Client: The target is a DUF1922 domain-containing protein from unclassified Candidatus Bathyarchaeota.

Target sequence: MGAALSLGRYIVFICPRCGMPRYAREGQKTAKCLYCGFRISLNPLKVRILLRTESSRIAREAVEKYKAKSLPHRKKYFG

Starting antibody Fv: VH: QITLKESGPTLVKPTQTLTLTCTVSGFSLTDDNVHWIRQPPGKALEWLGVIYARDNKRYNAAFMSRLTITKDNSKNQVVLTMNNMDPVDTATYYCARESVTMTGFDYWGQGTLVTVSS VL: DIQMTQSPSSLSASVGDRVTITCKASQDVDDNLAWYQQKPGKAPKLLIYDADSRYTGVPDRFSGSGYGTDFTFTISSLQPEDIATYFCQQHDIAPETFGQGTKLEIK

Backbone model:
Amino acid sequence: MGAALSLGRYIVFICPRCGMPRYAREGQKTAKCLYCGFRISLNPLKVRILLRTESSRIAREAVEKYKAKSLPHRKKYFG
Amino acid sequence: QITLKESGPTLVKPTQTLTLTCTVSGFSLTDDNVHWIRQPPGKALEWLGVIYARDNKRYNAAFMSRLTITKDNSKNQVVLTMNNMDPVDTATYYCARESVTMTGFDYWGQGTLVTVSS
Amino acid sequence: DIQMTQSPSSLSASVGDRVTITCKASQDVDDNLAWYQQKPGKAPKLLIYDADSRYTGVPDRFSGSGYGTDFTFTISSLQPEDIATYFCQQHDIAPETFGQGTKLEIK
Repeated sequence: MGAALSLGRYIVFICPRCGMPRYAREGQKTAKCLYCGFRISLNPLKVRILLRTESSRIAREAVEKYKAKSLPHRKKYFG
Repeated sequence: QITLKESGPTLVKPTQTLTLTCTVSGFSLTDDNVHWIRQPPGKALEWLGVIYARDNKRYNAAFMSRLTITKDNSKNQVVLTMNNMDPVDTATYYCARESVTMTGFDYWGQGTLVTVSS
Repeated sequence: DIQMTQSPSSLSASVGDRVTITCKASQDVDDNLAWYQQKPGKAPKLLIYDADSRYTGVPDRFSGSGYGTDFTFTISSLQPEDIATYFCQQHDIAPETFGQGTKLEIK
């Protein structure tokens, strides 16, 4: 497999512990949630992906947009 | 205007407890994370720990037994407490912001030099 | 703990030169790497985050690249105000760790 990691693509996804958005390069194994510090497994079967894009700028803009929708946010984990 | 400012004693005797306060402005402690980092004179930066926007904490294992980070969101203050200070702990201590939507420490306090000596 | 090894530890260059500093992580950190500039007596300033993204207001002459363990920081045309120490930092796995720094001087 040439590039098991797709350095040209980004995913925007939701932290399963706190519901806040995060971005990462597609193919990374994990990402740290910048809101609560939870280490998120980036298994496509386990993480809710909201957007895929080749633009890091678009990914960051999407995170800002979803952050605004999420605050103030109750934890998804008891709900 | 985002700012962070460290305050506390600049001289500490060995074995005493250091308490430093980081006072923030221009952002809420419920929105962004605050890290503590120190720099011994002429040496590399050392990460001490973080208190996250969600109030949970992570400490560098090398300091975990004597380090506590707390915060008061309504006072815009993050407090570092480090027990059993030693001359090797002499360093400039910084607090820094990590945005929850971007990586990296984009705003730093000016730092405060803490000297530990008899 | 992830060790960050910078090269070189110091370097001297002329105004207008291209400057390259490397940082090697002891383990794969994906793109969780930042570069900082620190002038004497001052706090570090963020220049590059996500390995290759310029922070707001940072001049175009500063750039970063790399993924995994090998990272490069470049100043395309050195200016007098770029005299400083430059540090890399990984933030993938706690404890977050910094390189030893590269002291950059003008010839």

Consultant: Every structure and binding verdict here is a prediction from a modelled interface, not a measurement.

Client: With heavy (H:) and light (L:) chains each numbered sequentially and target residues unprefixed, what follows from R to K at position H:54, T to G at H:101, T to E at H:103 and H to D at L:91?

Consultant: The combination is predicted to be strongly deleterious. In the starting design, H:R54 rests against the target's C18, Y35 and C36, while H:T101 lies against V63, E64 and K67 and hydrogen-bonds to E64. H:T103 only grazes the target, and L:H91 makes a backbone hydrogen bond with K32. The variant has no reliable placement, so contacts cannot identify the responsible change. The starting design remains the current lead.

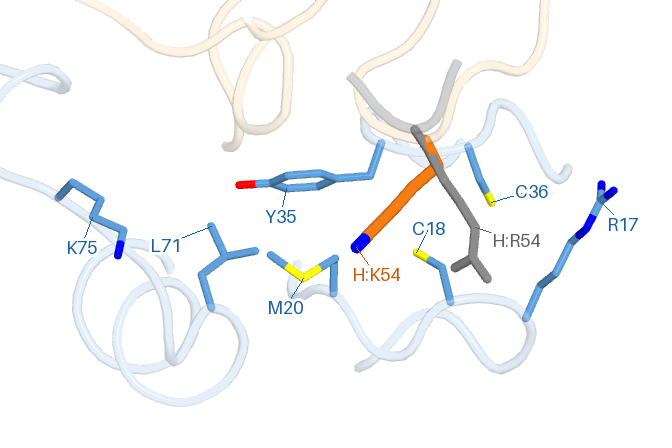
R to K at position H:54 near target C18, Y35 and C36, with the old side chain gray, the new one orange and target residues blue. The close-ups each come from a single predicted structure, whose polar contacts are dashed; the text counts only contacts that most of the models share.

Client: What about R to K at position H:54 alone?

Consultant: That is predicted to be neutral, and the lead stays. Lysine in this CDR-H2 position still lies against Y35 and C36, losing the C18 contact but adding a backbone-to-backbone hydrogen bond with Y35. Either long, positive side chain seems acceptable, which suggests that the previous round's loss involves the other changes.

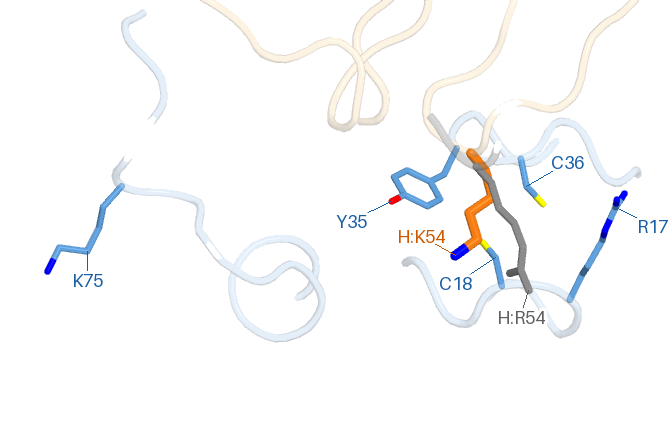
R to K at position H:54, beside target C18, Y35 and C36.

Client: How does D to I at position H:31 fare?

Consultant: Predicted binding is about the same, so it is not kept. The CDR-H1 aspartate has no consistent target contact, and isoleucine merely brushes K67. Elsewhere, L:Y67 gains contact with Q28, without evident benefit.

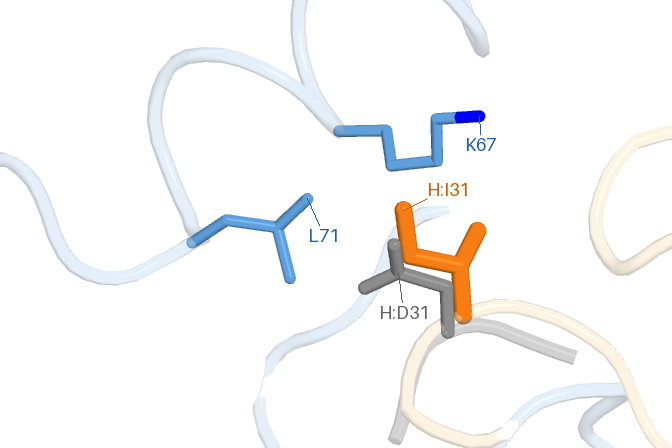
D to I at position H:31, with target K67 and L71.

Client: This round combines R to G at position H:58, T to S at H:101, D to Y at L:52 and E to R at L:96. What happens?

Consultant: It is a far poorer predicted binder and is set aside. In the current lead, L:D52 forms a salt bridge with R25 and L:E96 with K32, H:T101 bonds to E64, and H:R58 skims G37. Removing two acids and putting a positive charge near K32 could be costly. That is only an inference, since four changes arrive together and the variant cannot be placed with confidence.

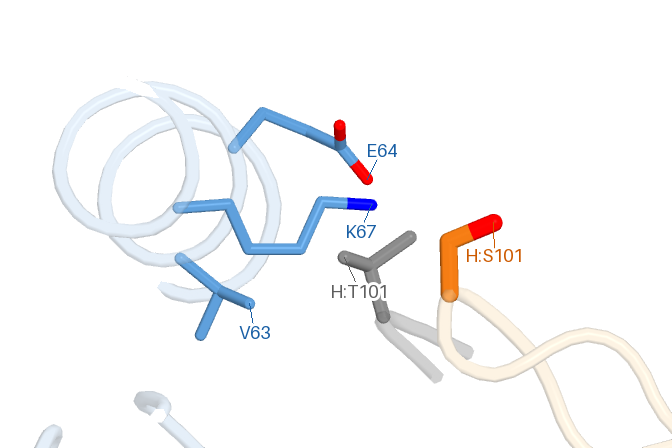
T to S at position H:101, with target V63, E64 and K67.

Client: And Y to A at position H:52?

Consultant: This single change is predicted to impair binding severely, so tyrosine stays. The CDR-H2 tyrosine lies across Y35, C36 and G37, and with alanine no dependable bound arrangement emerges. A methyl group probably cannot replace the broad surface that the ring offers this stretch of the target.

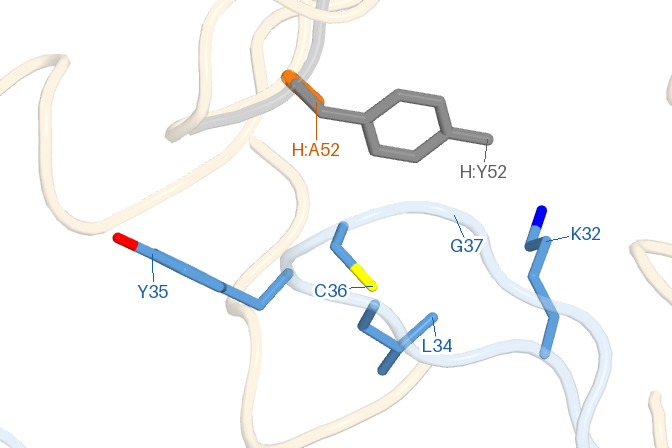
Y to A at position H:52, beside target Y35, C36 and G37.

Client: What does D to L at position H:31 do?

Consultant: It is predicted to be neutral and is not carried forward. Leucine reaches Y77 where aspartate has no steady partner, and H:E98 gains a salt bridge with K32. Neither hydrophobic replacement makes a difference, so this position appears peripheral.

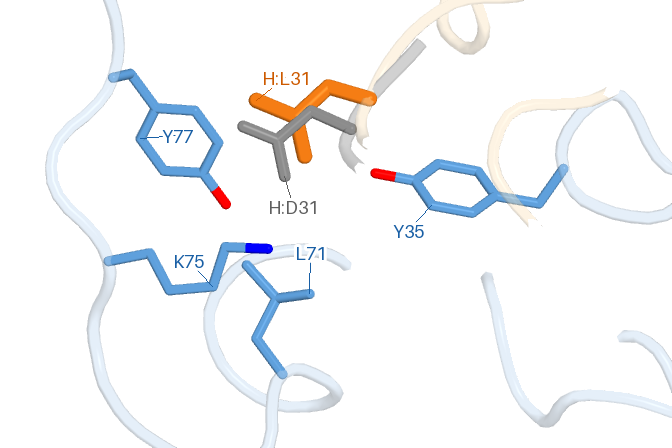
D to L at position H:31, with target L71, K75 and Y77.

Client: And on the light chain, D to L at position L:31?

Consultant: Expected binding strength is essentially unchanged, as is the lead. This CDR-L1 residue gives up its salt bridge with R25 but now lies against L5, R25 and Q28. Elsewhere, H:E98 engages K32 and L34, and L:D30 bonds to the K29 backbone, while L:Y49 leaves R60 and L:D50 leaves Y23. The gains and losses may cancel.

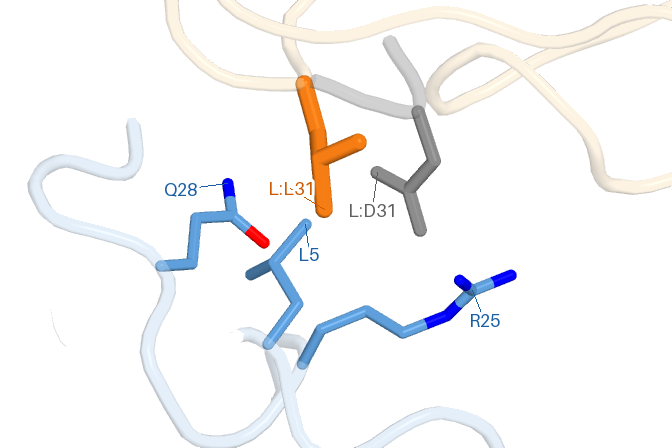
D to L at position L:31, with target L5, R25 and Q28.

Client: What comes of D to Y at position L:30?

Consultant: The change is predicted to be beneficial, and this variant becomes the current lead. Aspartate contacts Q28 and forms a salt bridge with K29, whereas tyrosine keeps only the Q28 contact. Neighbouring L:D31 also loses its packing against R25. The ring may cover Q28 more effectively, but the contacts alone do not explain the gain.

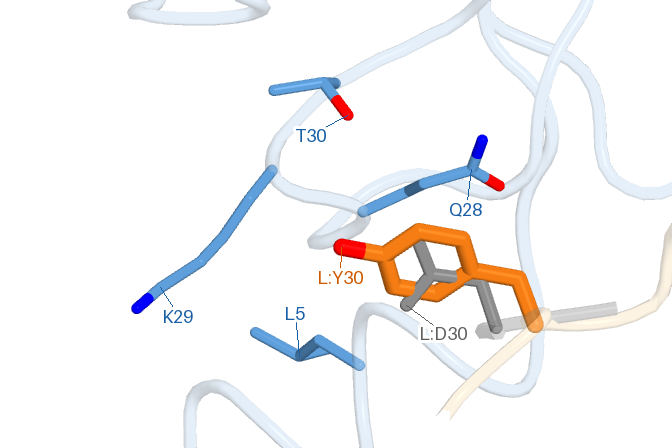
D to Y at position L:30, near target Q28, K29 and T30.

Client: How about N to Y at position H:33, R to Y at H:54, T to E at H:101 and M to W at H:102?

Consultant: That variant is expected to be a much weaker binder, and the current lead stands. There, H:N33 hydrogen-bonds to the L34 backbone, H:R54 contacts Y35 and C36, H:T101 bonds to E64, and H:M102 brushes Y23 and L34. Three aromatic side chains might crowd the interface, and glutamate might repel E64. Without a trustworthy model of the complex, both remain conjecture.

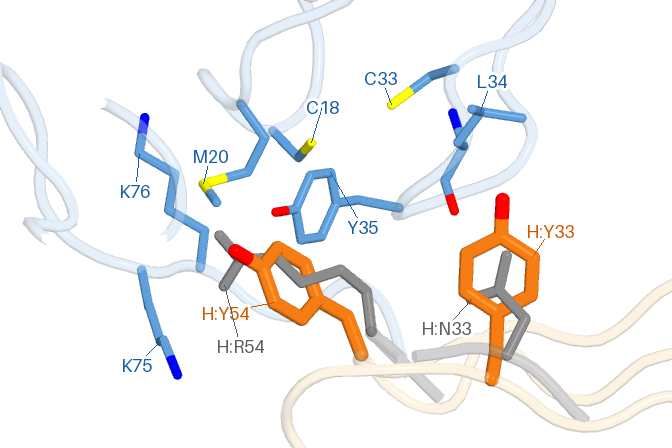
R to Y at position H:54 and N to Y at H:33, overlaid on the earlier design's pose near target C18, L34 and Y35.

Client: What is the effect of V to G at position H:100?

Consultant: It is predicted to improve binding, so glycine joins L:Y30 in the current lead. Valine in CDR-H3 sits against L34, Y35 and K67, while glycine only grazes P21, L34 and V63. Lighter contact does not itself account for an improvement. Perhaps removing a branched side chain lets the loop settle more comfortably.

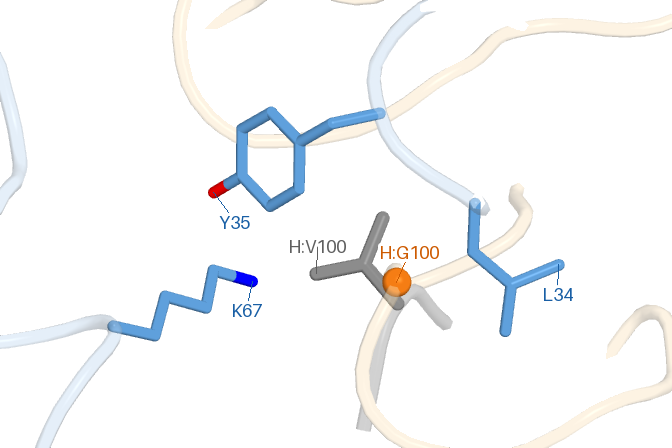
V to G at position H:100, with target L34, Y35 and K67.

Client: Take R to K at position H:54, Y to T at L:30, D to N at L:31 and Y to K at L:49. How does that compare?

Consultant: It is a poorer predicted binder, and none of it is kept. The framework residue L:Y49 rests against R60 and hydrogen-bonds to it, but lysine loses both interactions and just skims Y23. L:N31 trades the R25 salt bridge for a hydrogen bond to Q28, L:T30 contacts K29 instead of Q28, and H:K54 retains Y35 and C36. Since the H:54 change is neutral alone in an earlier background, the light-chain changes are likelier causes, though none is isolated.

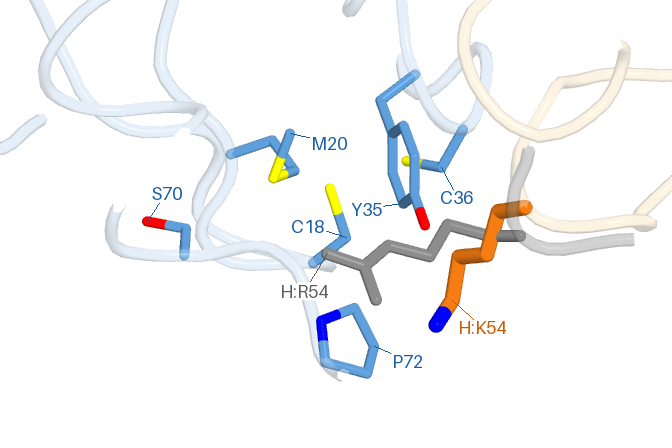
R to K at position H:54, near target C18, M20, Y35 and C36.

Client: What about M to I at position H:102, T to L at H:103, S to D at L:53 and D to Y at L:92?

Consultant: This is expected to be a stronger binder, and all four changes enter the current lead. Three marginal contacts become firmer: H:I102 lies against R60, H:L103 meets the hydrophobic L34, and L:D53 in CDR-L2 forms a salt bridge with R60 plus a hydrogen bond to S56. In CDR-L3, L:Y92 loses the salt bridge with R39 but keeps the backbone hydrogen bond, adding contact with Q28 and a hydrogen bond to T30. Salt bridges from H:D32 to K67 and L:D52 to R25 disappear. Closer packing and charge pairing at R60 plausibly outweigh the losses, but the credit belongs to the set.

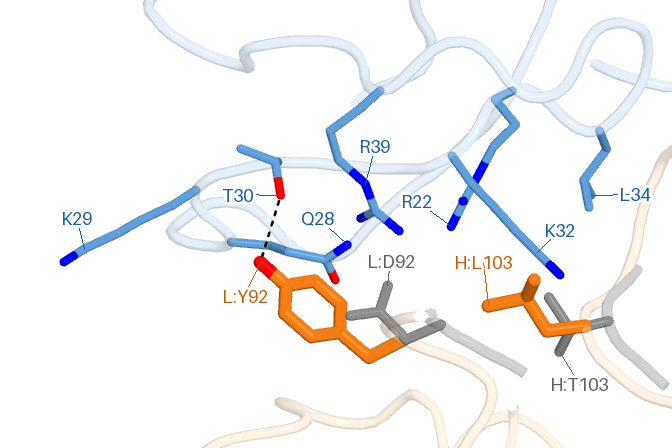
D to Y at position L:92 and T to L at H:103, with target Q28, T30, L34 and R39.

Client: And N to I at position H:33, N to F at H:56, E to D at H:98 and Y to W at L:92?

Consultant: Together they are predicted to impair binding greatly and are dropped. In the current lead, H:N33 bonds to the L34 backbone, H:N56 touches C36, H:E98 pairs with K32, and L:Y92 bonds to T30. Isoleucine has no side-chain hydrogen-bonding group, aspartate has less reach, and the new rings add bulk. Any of these could matter, as the variant's placement is too uncertain to separate them.

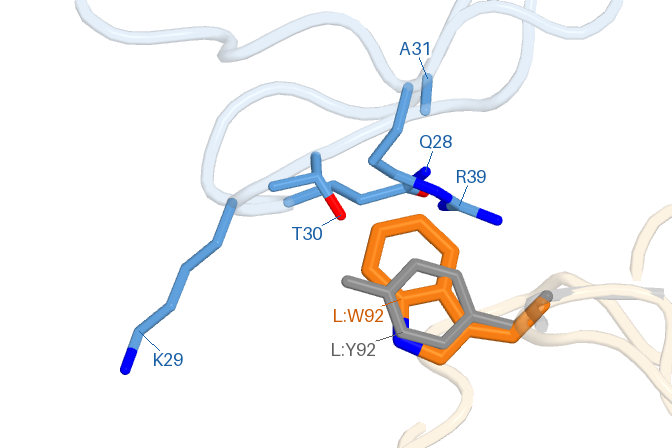
Y to W at position L:92, overlaid on the earlier design's pose near target Q28, T30 and R39.

Client: How does Y to L at position H:52 turn out?

Consultant: Leucine makes a far poorer predicted binder, so the lead is unchanged. Tyrosine covers Y35, C36 and G37, while leucine, like alanine, yields no convincing complex. Hydrophobic character alone seems insufficient, and the flat ring or its reach probably matters.

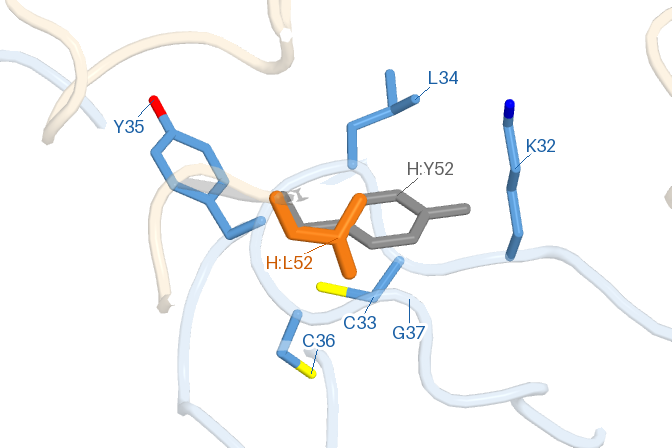
Y to L at position H:52, overlaid on the earlier design's pose beside target Y35, C36 and G37.

Client: What about E to Y at position H:98?

Consultant: It is predicted to be highly deleterious, and glutamate stays. This CDR-H3 acid forms a salt bridge with K32 and rests against L34. Tyrosine removes the charge and adds bulk. Either could be responsible, and there is no reliable bound structure to distinguish them.

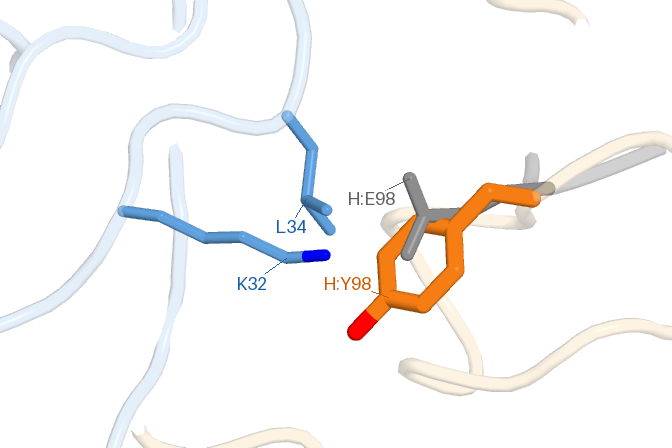
E to Y at position H:98, overlaid on the earlier design's pose with target K32 and L34.

Client: And Y to D at position L:30, restoring the starting residue?

Consultant: The reversion is expected to be a weaker binder, so tyrosine is retained. Both residues contact Q28, and aspartate does not recover its K29 salt bridge. L:D52 regains R25 and L:H91 its backbone bond with K32, but the H:E98 salt bridge goes, along with hydrogen bonds from H:T101 to K67 and L:N32 to Q28. Tyrosine is thus favored over aspartate in two backgrounds, possibly through how the whole antibody sits.

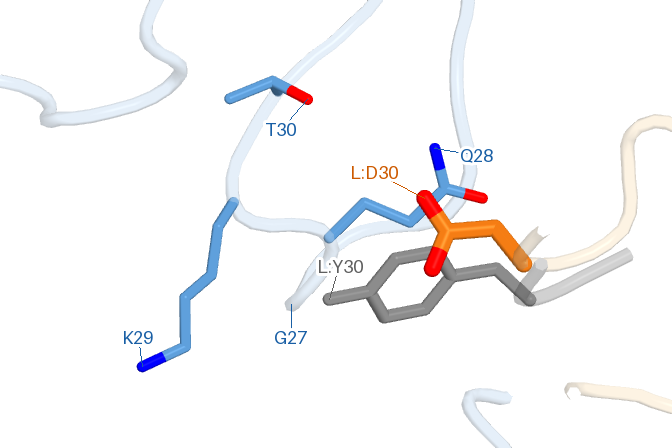
Y to D at position L:30, near target G27, Q28 and K29.

Client: Which design is best overall?

Consultant: The lead from round twelve, a far better predicted binder than the start, with a confidently modelled interface. It carries H:G100, H:I102, H:L103, L:Y30, L:D53 and L:Y92.

Its sequence is: VH: QITLKESGPTLVKPTQTLTLTCTVSGFSLTDDNVHWIRQPPGKALEWLGVIYARDNKRYNAAFMSRLTITKDNSKNQVVLTMNNMDPVDTATYYCARESGTILGFDYWGQGTLVTVSS VL: DIQMTQSPSSLSASVGDRVTITCKASQDVYDNLAWYQQKPGKAPKLLIYDADDRYTGVPDRFSGSGYGTDFTFTISSLQPEDIATYFCQQHYIAPETFGQGTKLEIK

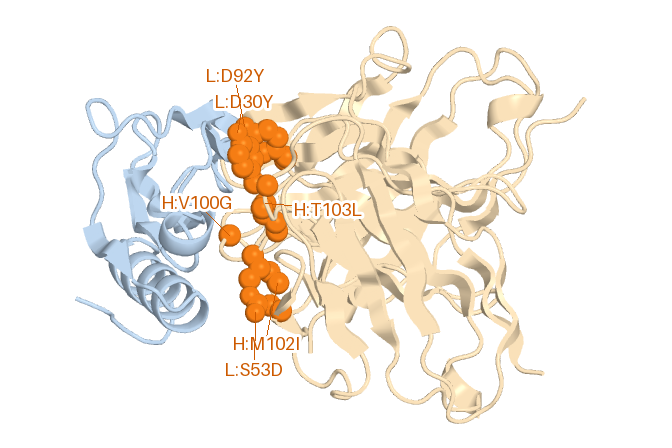
The whole final complex, with the target pale blue, the binder pale orange and side chains that differ from the start as orange spheres.

Client: What does this target want from a binder?

Consultant: On the evidence of single changes, the predictions favor tyrosine at H:52 across Y35 to G37, glutamate at H:98 beside K32, tyrosine at L:30 against Q28, and glycine over valine at H:100. As a group, they favor hydrophobic side chains at H:102 and H:103, an acid at L:53 and tyrosine at L:92. The modelled interface also meets R60 with L:Y49 and L:D50, and K32 with L:E96, so positive charges at those positions look unpromising.

H:31, H:54 and L:31 tolerate the single changes tried. The predictions argue against smaller aliphatic residues at H:52 and tyrosine at H:98. They also lean toward keeping the small hydrogen-bonding residues H:N33 and H:T101, although those are changed only in combinations.